Recognition of a Mor transcription activator domain by a helical minibinder

A methionine, with its flexible, sulfur-containing side chain, lay at the heart of the site studied here. The target was a Mor transcription activator domain-containing protein from Gammaproteobacteria, possibly a single domain of it. All structures and binding outcomes below are predictions, with no experimental measurements behind them.

Target sequence: MVIEIIAIIGLNSTMKLIKSFGGTTFPIGKGIRFLGGPNAKRLRTILSDAEIKELSIYFAGVPLYLPRCDRVLREIRNRVFLKEYHAMRQAGASSLKCMRELPPKYGVTDRYGWDLLKKHRELVKSTGSVK

Starting minibinder, 78 residues: MSEEERNLRELLLRLARVMSPDEALAMVVDIAESFKGMSERDARKLLKFLLEELGVKNPPSDEEVERYVKAAKEFAEQ

Predicted starting complex, target first:
Amino acid sequence: MVIEIIAIIGLNSTMKLIKSFGGTTFPIGKGIRFLGGPNAKRLRTILSDAEIKELSIYFAGVPLYLPRCDRVLREIRNRVFLKEYHAMRQAGASSLKCMRELPPKYGVTDRYGWDLLKKHRELVKSTGSVK
Amino acid sequence: MSEEERNLRELLLRLARVMSPDEALAMVVDIAESFKGMSERDARKLLKFLLEELGVKNPPSDEEVERYVKAAKEFAEQ
């Protein structure tokens, strides 16, 4: 789906679409009723009239499945958080010191940080892996 | 094609080798938004780390990383 959208409106415009409407199913209609309607109006905040018209011609009545833009980066952030936590623990820092410093650094709540540690501990137990 | 778009396309292609095209594009958008308000120095360090953690086999040079960071920050300012 995304590759076709890039081919129609280009990379930068597709990135704007993902940024604004990622993780949704965006309705694309046909003809003048769509182009003058509320859904086309929402697209005009980020796309030109020409780009919206081209999408309507290609996708005529087919919804756009736009990927979420926060899932993969969240998983990598979590991995980095855990890696740093364990490095600090091995260097002698208490768990309380780690959890005072790391959640703000990574832009997560204290609760999320503690939940992440709990989830990781359960994963290690079930797989026998320390990674 | 602009220099910004060329560099973002290069980053997208590197990511698409280790994930689906949908995931790769979502990651490029996430990266750009995450660099908003971050220094170029910190953004370069983070991008190098992210690409390593994702298993990108041919890591970009420091010059390539710099180009990707600048392009991502330019996009985010739009």
């Amino acid at each position: 789906m995304v590759i076709e959208i890039i081919a129609i409106i280009g990379l930068n415009s597709t990135m704007k679409l993902i940024k604004s409407f990622g993780g949704t199913t965006f309705p694309i209609g046909k003809g003048i009723r769509f182009l003058g309607g509320p859904n086309a109006k929402r697209l005009r905040t980020i796309l030109s009239d020409a780009e919206i018209k081209e999408l309507s011609i290609y996708f005529a009545g087919v919804p756009l499945y736009l990927p979420r833009c926060d899932r993969v980066l969240r998983e990598i952030r979590n991995r980095v958080f855990l890696k740093e936590y364990h490095a600090m623990r091995q260097a002698g820092a208490s768990s309380l010191k780690c959890m005072r410093e790391l959640p703000p650094k990574y832009g997560v709540t204290d609760r999320y940080g503690w939940d992440l540690l709990k989830k990781h501990r359960e994963l290690v137990k079930s797989t026998g892996s320390v990674k | 094609m602009s220099e910004e778009e060329r560099n973002l396309r290069e980053l997208l292609l590197r990511l698409a080798r280790v994930m689906s095209p949908d995931e790769a594009l979502a990651m490029v958008v996430d990266i750009a938004e995450s660099f908003k308000g971050m220094s170029e120095r910190d953004a370069r360090k983070l991008l190098k780390f992210l690409l390593e953690e994702l298993g990108v086999k041919n890591p970009p040079s420091d010059e390539e990383v710099e180009r990707y960071v600048k392009a991502a920050k330019e996009f985010a300012e739009q």

That methionine, target M15, met binder L8 from helix 1, V28 and V29 from helix 2, and F75 from helix 4. Binder helix 2 also covered target V2, I18, P67, C69, V72 and L73, while helix 3 reached target I76. Salt bridges joined binder E33 to target K19 and binder E53 to target R79. Each new design made one substitution in the best design so far and was compared with it.

(1) With L8K, in binder helix 1, computed binding went down sharply. The leucine had rested against target M15, whereas the lysine design could not be placed reliably on the target. A charged amine is costly to remove from water, which probably made it a poor partner for methionine.

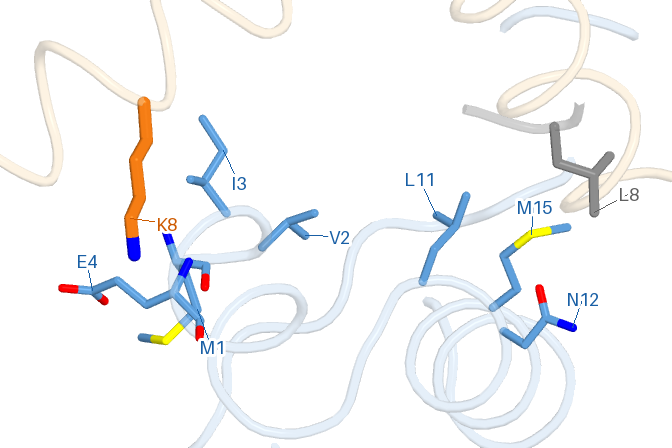
L8K laid onto the earlier pose, with the old side chain gray, the new one orange and target residues, including L11, N12 and M15, blue. Each close-up shows one of several predicted models, with close polar atoms joined by dashes; the description keeps to bonds found in a majority of the models.

(2) L8H, at the same position, also sent computed binding far down. No dependable model of the complex emerged to show what replaced leucine's contact with target M15. Histidine is usually neutral, so charge alone seemed an incomplete explanation: both replacements were more polar than leucine and differently shaped. The starting design was kept.

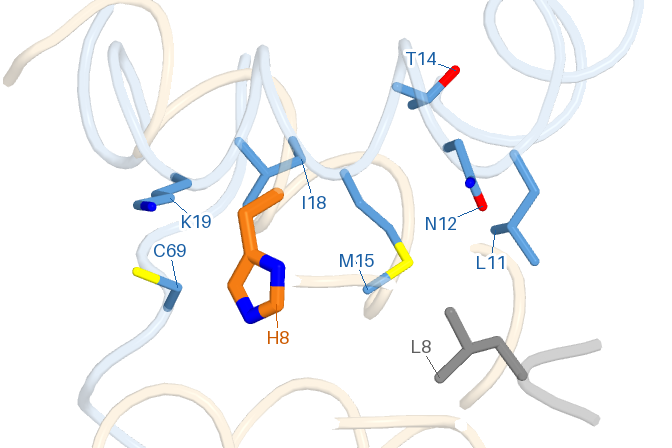
L8H laid onto the earlier pose, near target L11, M15 and I18.

(3) Computed binding went up with D30A, in binder helix 2. The aspartate had touched target C69, D70 and L73 and made a hydrogen bond to the D70 backbone; alanine sat against target V72 and L73. Removing a carboxylate from beside an acidic residue and a nonpolar patch plausibly outweighed the lost hydrogen bond. This became the best design so far.

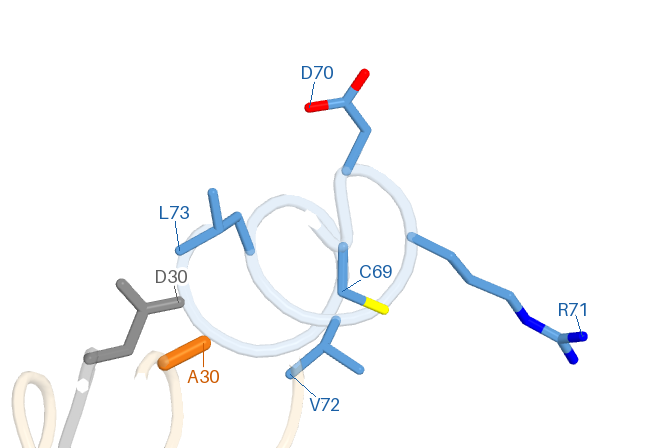
D30A beside target C69, D70, V72 and L73.

(4) Q78M, at the binder's C-terminus, left computed binding essentially unchanged. Glutamine had only grazed target N12 and K16, and methionine found no lasting partner. Elsewhere, binder F49 gained contact with target V80 while binder F75 lost contact with target N12. The terminal residue appeared to contribute little, and the substitution was not kept.

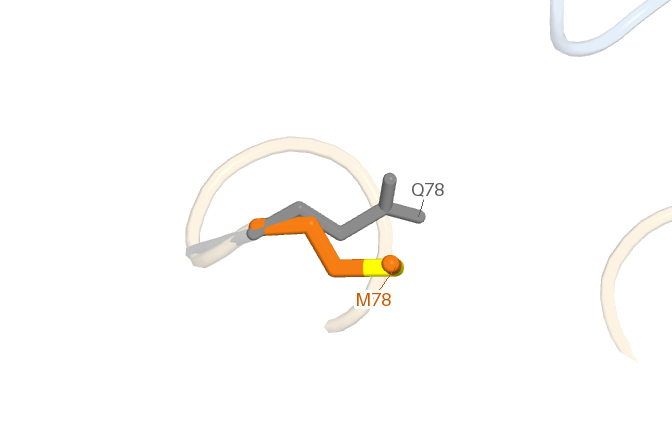
Q78M with the old binder laid onto the new pose and no target residue near enough to draw.

(5) When L50P was made in binder helix 3, computed binding went down. Leucine had leaned on target I76, which proline scarcely reached. Binder F49 picked up target V80, but binder E4 lost its hydrogen bond to target N12. Thinner packing and proline's tendency to distort helices were both likely costs, and L50 stayed.

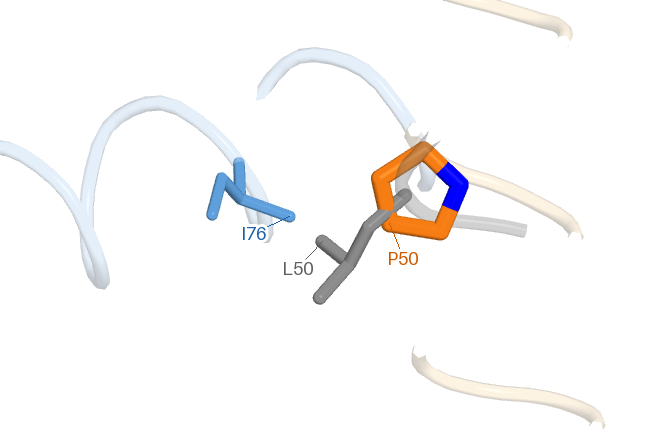
L50P near target I76, with the old binder laid onto the new pose.

(6) V29N, in binder helix 2, brought computed binding down steeply. Valine had fitted among target M15, I18 and K19; with asparagine, the binder's position became uncertain. The two side chains are similar in size, suggesting that the difficulty lay in putting a polar amide into largely nonpolar surroundings.

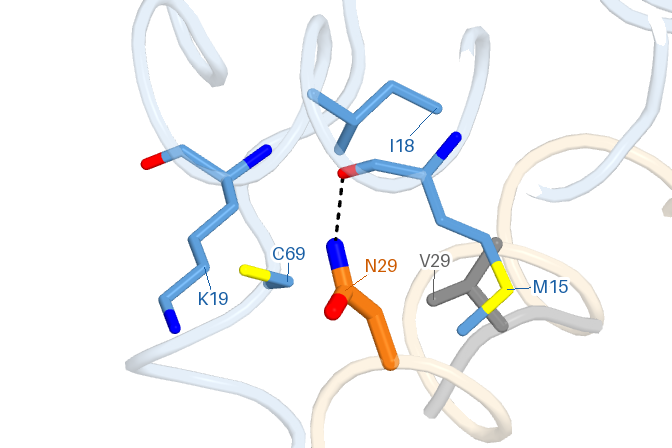
V29N among target M15, I18, K19 and C69.

(7) In the design carrying L8R, computed binding went far down. Leucine's contact with target M15 gave way to no trustworthy arrangement of the two chains. Taken with lysine and histidine, arginine suggested that this helix 1 position needed a hydrophobic side chain, although no other hydrophobic residue had been tested there.

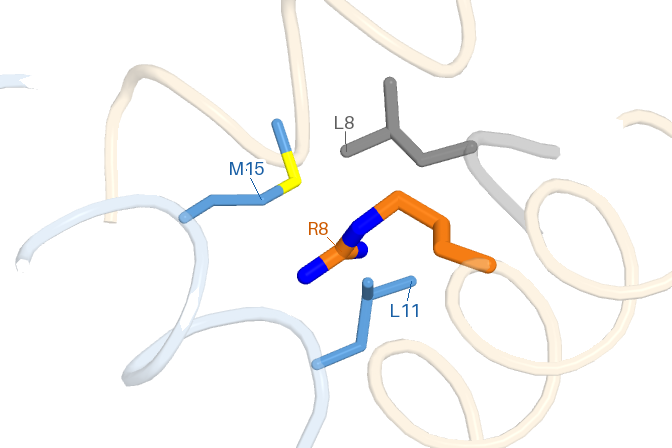
L8R laid onto the earlier pose, beside target L11 and M15.

(8) E33P, in binder helix 2, drove computed binding down by a wide margin. Glutamate had lain along target K19 and formed a salt bridge with it, while the proline design had no well-defined bound position. Proline both removes the charge and lacks the backbone NH used in helical hydrogen bonds, so either effect could have been responsible.

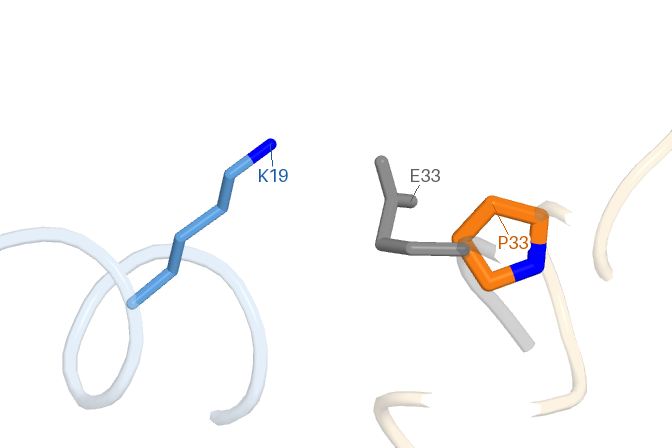
E33P beside target K19.

(9) Computed binding went down heavily with D22L, near the start of binder helix 2. Leucine touched target V2 and P67 just as aspartate had, so the contacts did not explain the result. Aspartate often stabilizes the first turn of a helix, and losing that effect was one possibility.

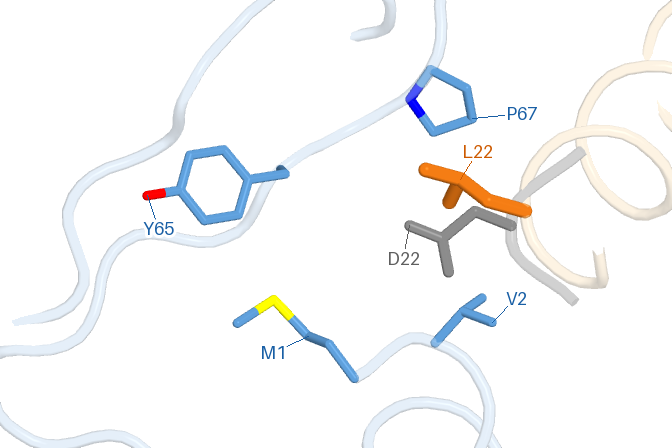
D22L with target M1, V2, Y65 and P67.

(10) After E5F, in binder helix 1, computed binding went down markedly. Glutamate had lain against target L11, but no reliable complex was predicted with phenylalanine. A nonpolar neighbor was apparently no guarantee that an aromatic ring would fit; the position may have needed a flexible or polar side chain.

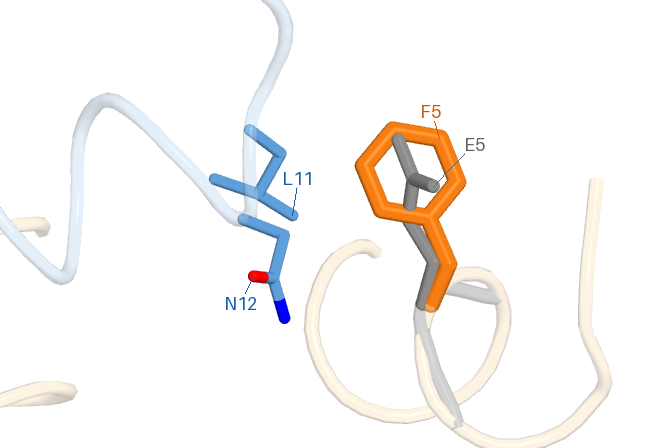
E5F laid onto the earlier pose, near target L11 and N12.

(11) A26H, in binder helix 2, took computed binding a long way down. Alanine's methyl group had sat directly against target P67, and the histidine design could not be positioned with confidence. Such a close approach probably left too little room for a ring. The D30A design remained the best design so far.

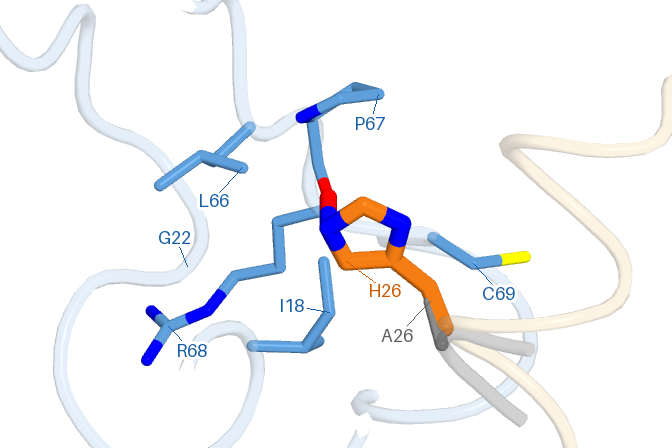
A26H near target I18, P67, R68 and C69.

(12) With V29I, computed binding went up. Isoleucine preserved valine's contacts with target M15, I18 and K19 and also reached target C69, while binder L25 gained contact with target M15. The extra carbon seemed to fill spare room while keeping the nonpolar character that asparagine had lacked. V29I was carried forward alongside D30A.

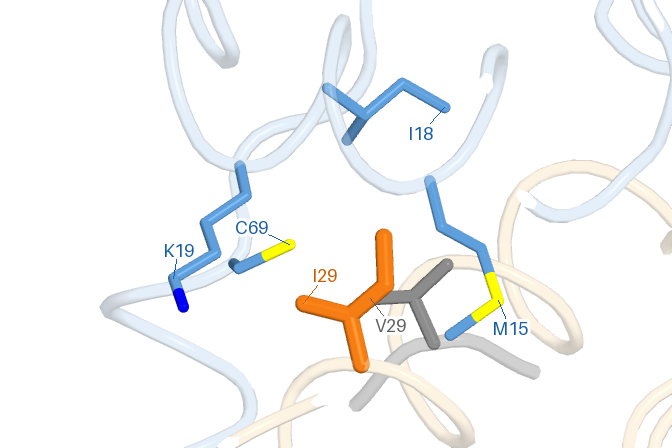
V29I among target M15, I18, K19 and C69.

(13) A30M, at the next position in helix 2, sent computed binding sharply down. Alanine had nestled against target V72 and L73, whereas methionine left the binding geometry unresolved. Both are hydrophobic, so length was the likely problem: the spare room near binder position 29 apparently did not extend to its neighbor.

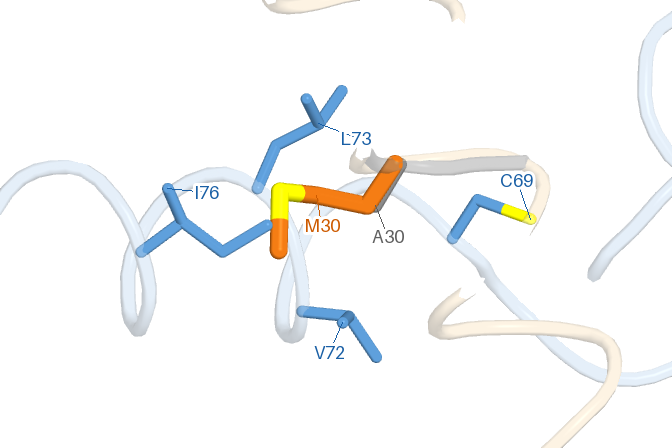
A30M laid onto the earlier pose, near target C69, V72, L73 and I76.

(14) The charge reversal E53R, in binder helix 3, made computed binding go down severely. Glutamate had formed a salt bridge with target R79, and the arginine design yielded no convincing placement. Exchanging an attraction for a repulsion between positive charges was the simplest interpretation.

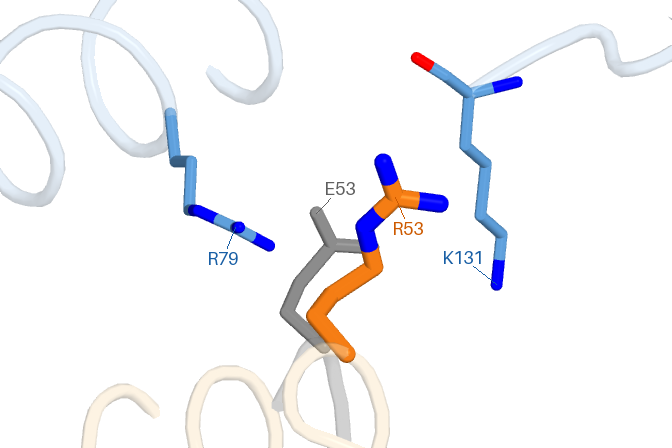
E53R with target R79 and K131.

(15) Computed binding went far down with I31G, in binder helix 2. Both isoleucine and glycine made only glancing contact with target I76, so the interface offered little explanation. Glycine favors helices poorly and has no side chain to pack, and it may have weakened the binder's own fold.

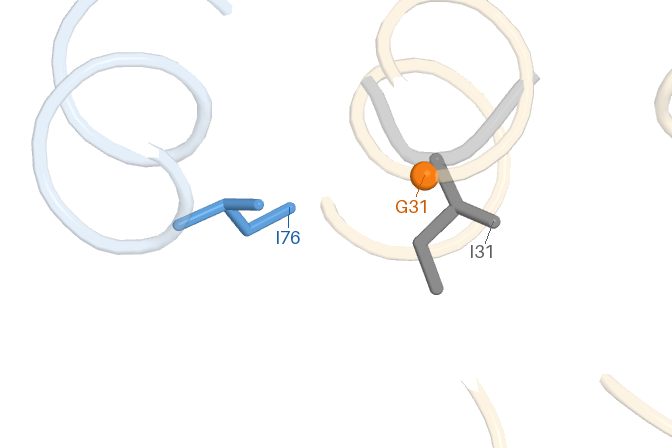
I31G near target I76.

(16) R9M, in binder helix 1, moved computed binding up. Arginine had merely brushed target I6 and L11, whereas methionine settled against L11, plausibly a better match for that hydrocarbon surface. Binder E5 also shifted, trading its contact with target L11 and hydrogen bond to that residue's backbone for the same interactions with target N12. This rearrangement may have contributed. R9M joined D30A and V29I in the best design so far.

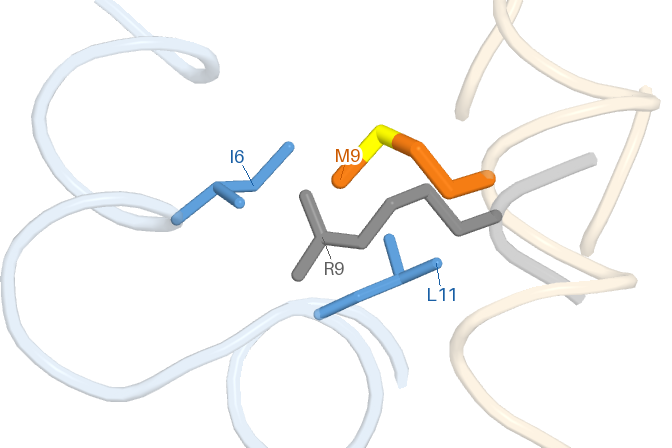
R9M beside target I6 and L11.

(17) With A30S, computed binding went down greatly. Serine kept alanine's contact with target L73 and made a hydrogen bond to the target C69 backbone, but lost target V72. Binder A26 gained target C69, binder F49 moved from target R79 to V80, and the salt bridge of binder E53 switched from target R79 to K83. As with aspartate, a hydrogen bond seemed not to repay the burial of a polar group here.

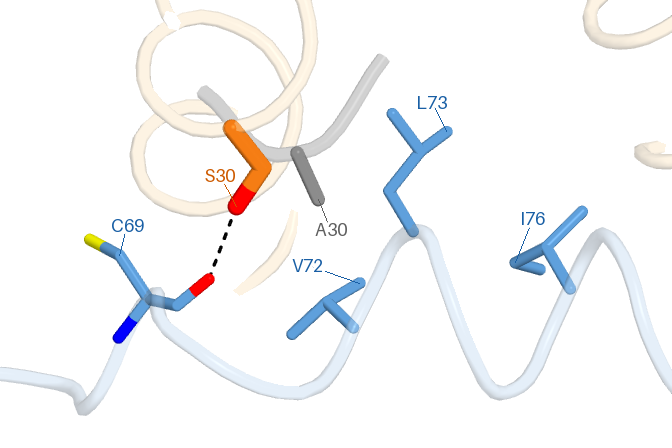
A30S near target C69, V72, L73 and I76.

(18) A30V likewise brought computed binding far down. Valine touched target L73 but lost alanine's contact with target V72. Binder A26 gained target C69, while target K19 lost both its contact with binder F75 and its unfavorable proximity to binder K36. The branched side chain probably nudged the helix out of its close fit, and alanine was retained.

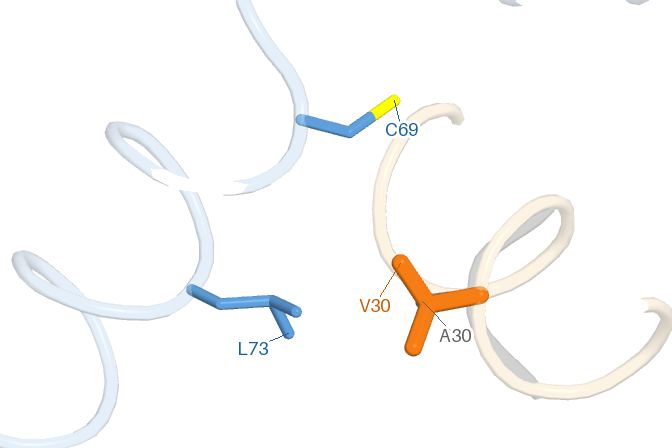
A30V near target C69 and L73, with the old binder laid onto the new pose.

The best design overall was design 16, combining R9M, V29I and D30A. Its computed binding was far above that of the starting design, and its interface was predicted with confidence.

Final sequence: MSEEERNLMELLLRLARVMSPDEALAMVIAIAESFKGMSERDARKLLKFLLEELGVKNPPSDEEVERYVKAAKEFAEQ

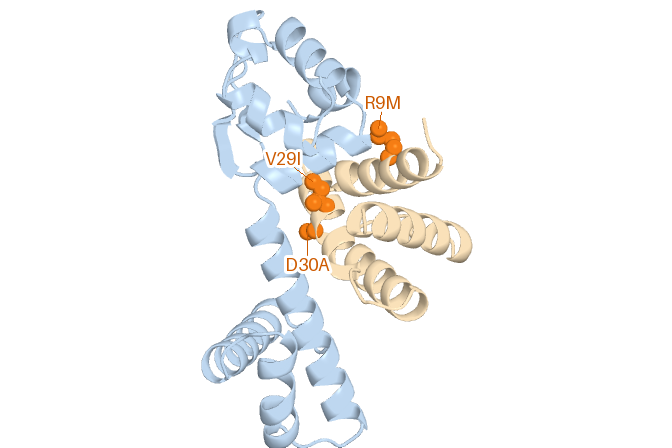
The final complex, with the target pale blue, the binder pale orange and the side chains changed by R9M, V29I and D30A as orange spheres.

The predictions favored a hydrophobic binder face with closely matched side-chain sizes. On helix 1, this meant leucine at position 8 against target M15 and methionine at 9 against target L11. On helix 2, it meant isoleucine at 29 against target M15, I18 and C69, with small alanines at 26, near target P67, and at 30, against target V72 and L73. On helix 3, leucine at 50 covered target I76. Binder L25, M27, V28, F49 and F75 added further modelled packing but were never varied.

Around this face, the predictions favored glutamates at binder positions 33 and 53, opposite target K19 and R79, and the retention of binder E5, D22 and I31, for less certain reasons. They disfavored polar or charged side chains at 8, 29 and 30, added bulk at 26 and 30, a positive charge facing target R79, and proline or glycine at the helical positions tested. Added hydrophobicity raised computed binding only where the target appeared to offer both a nonpolar partner and room to receive it.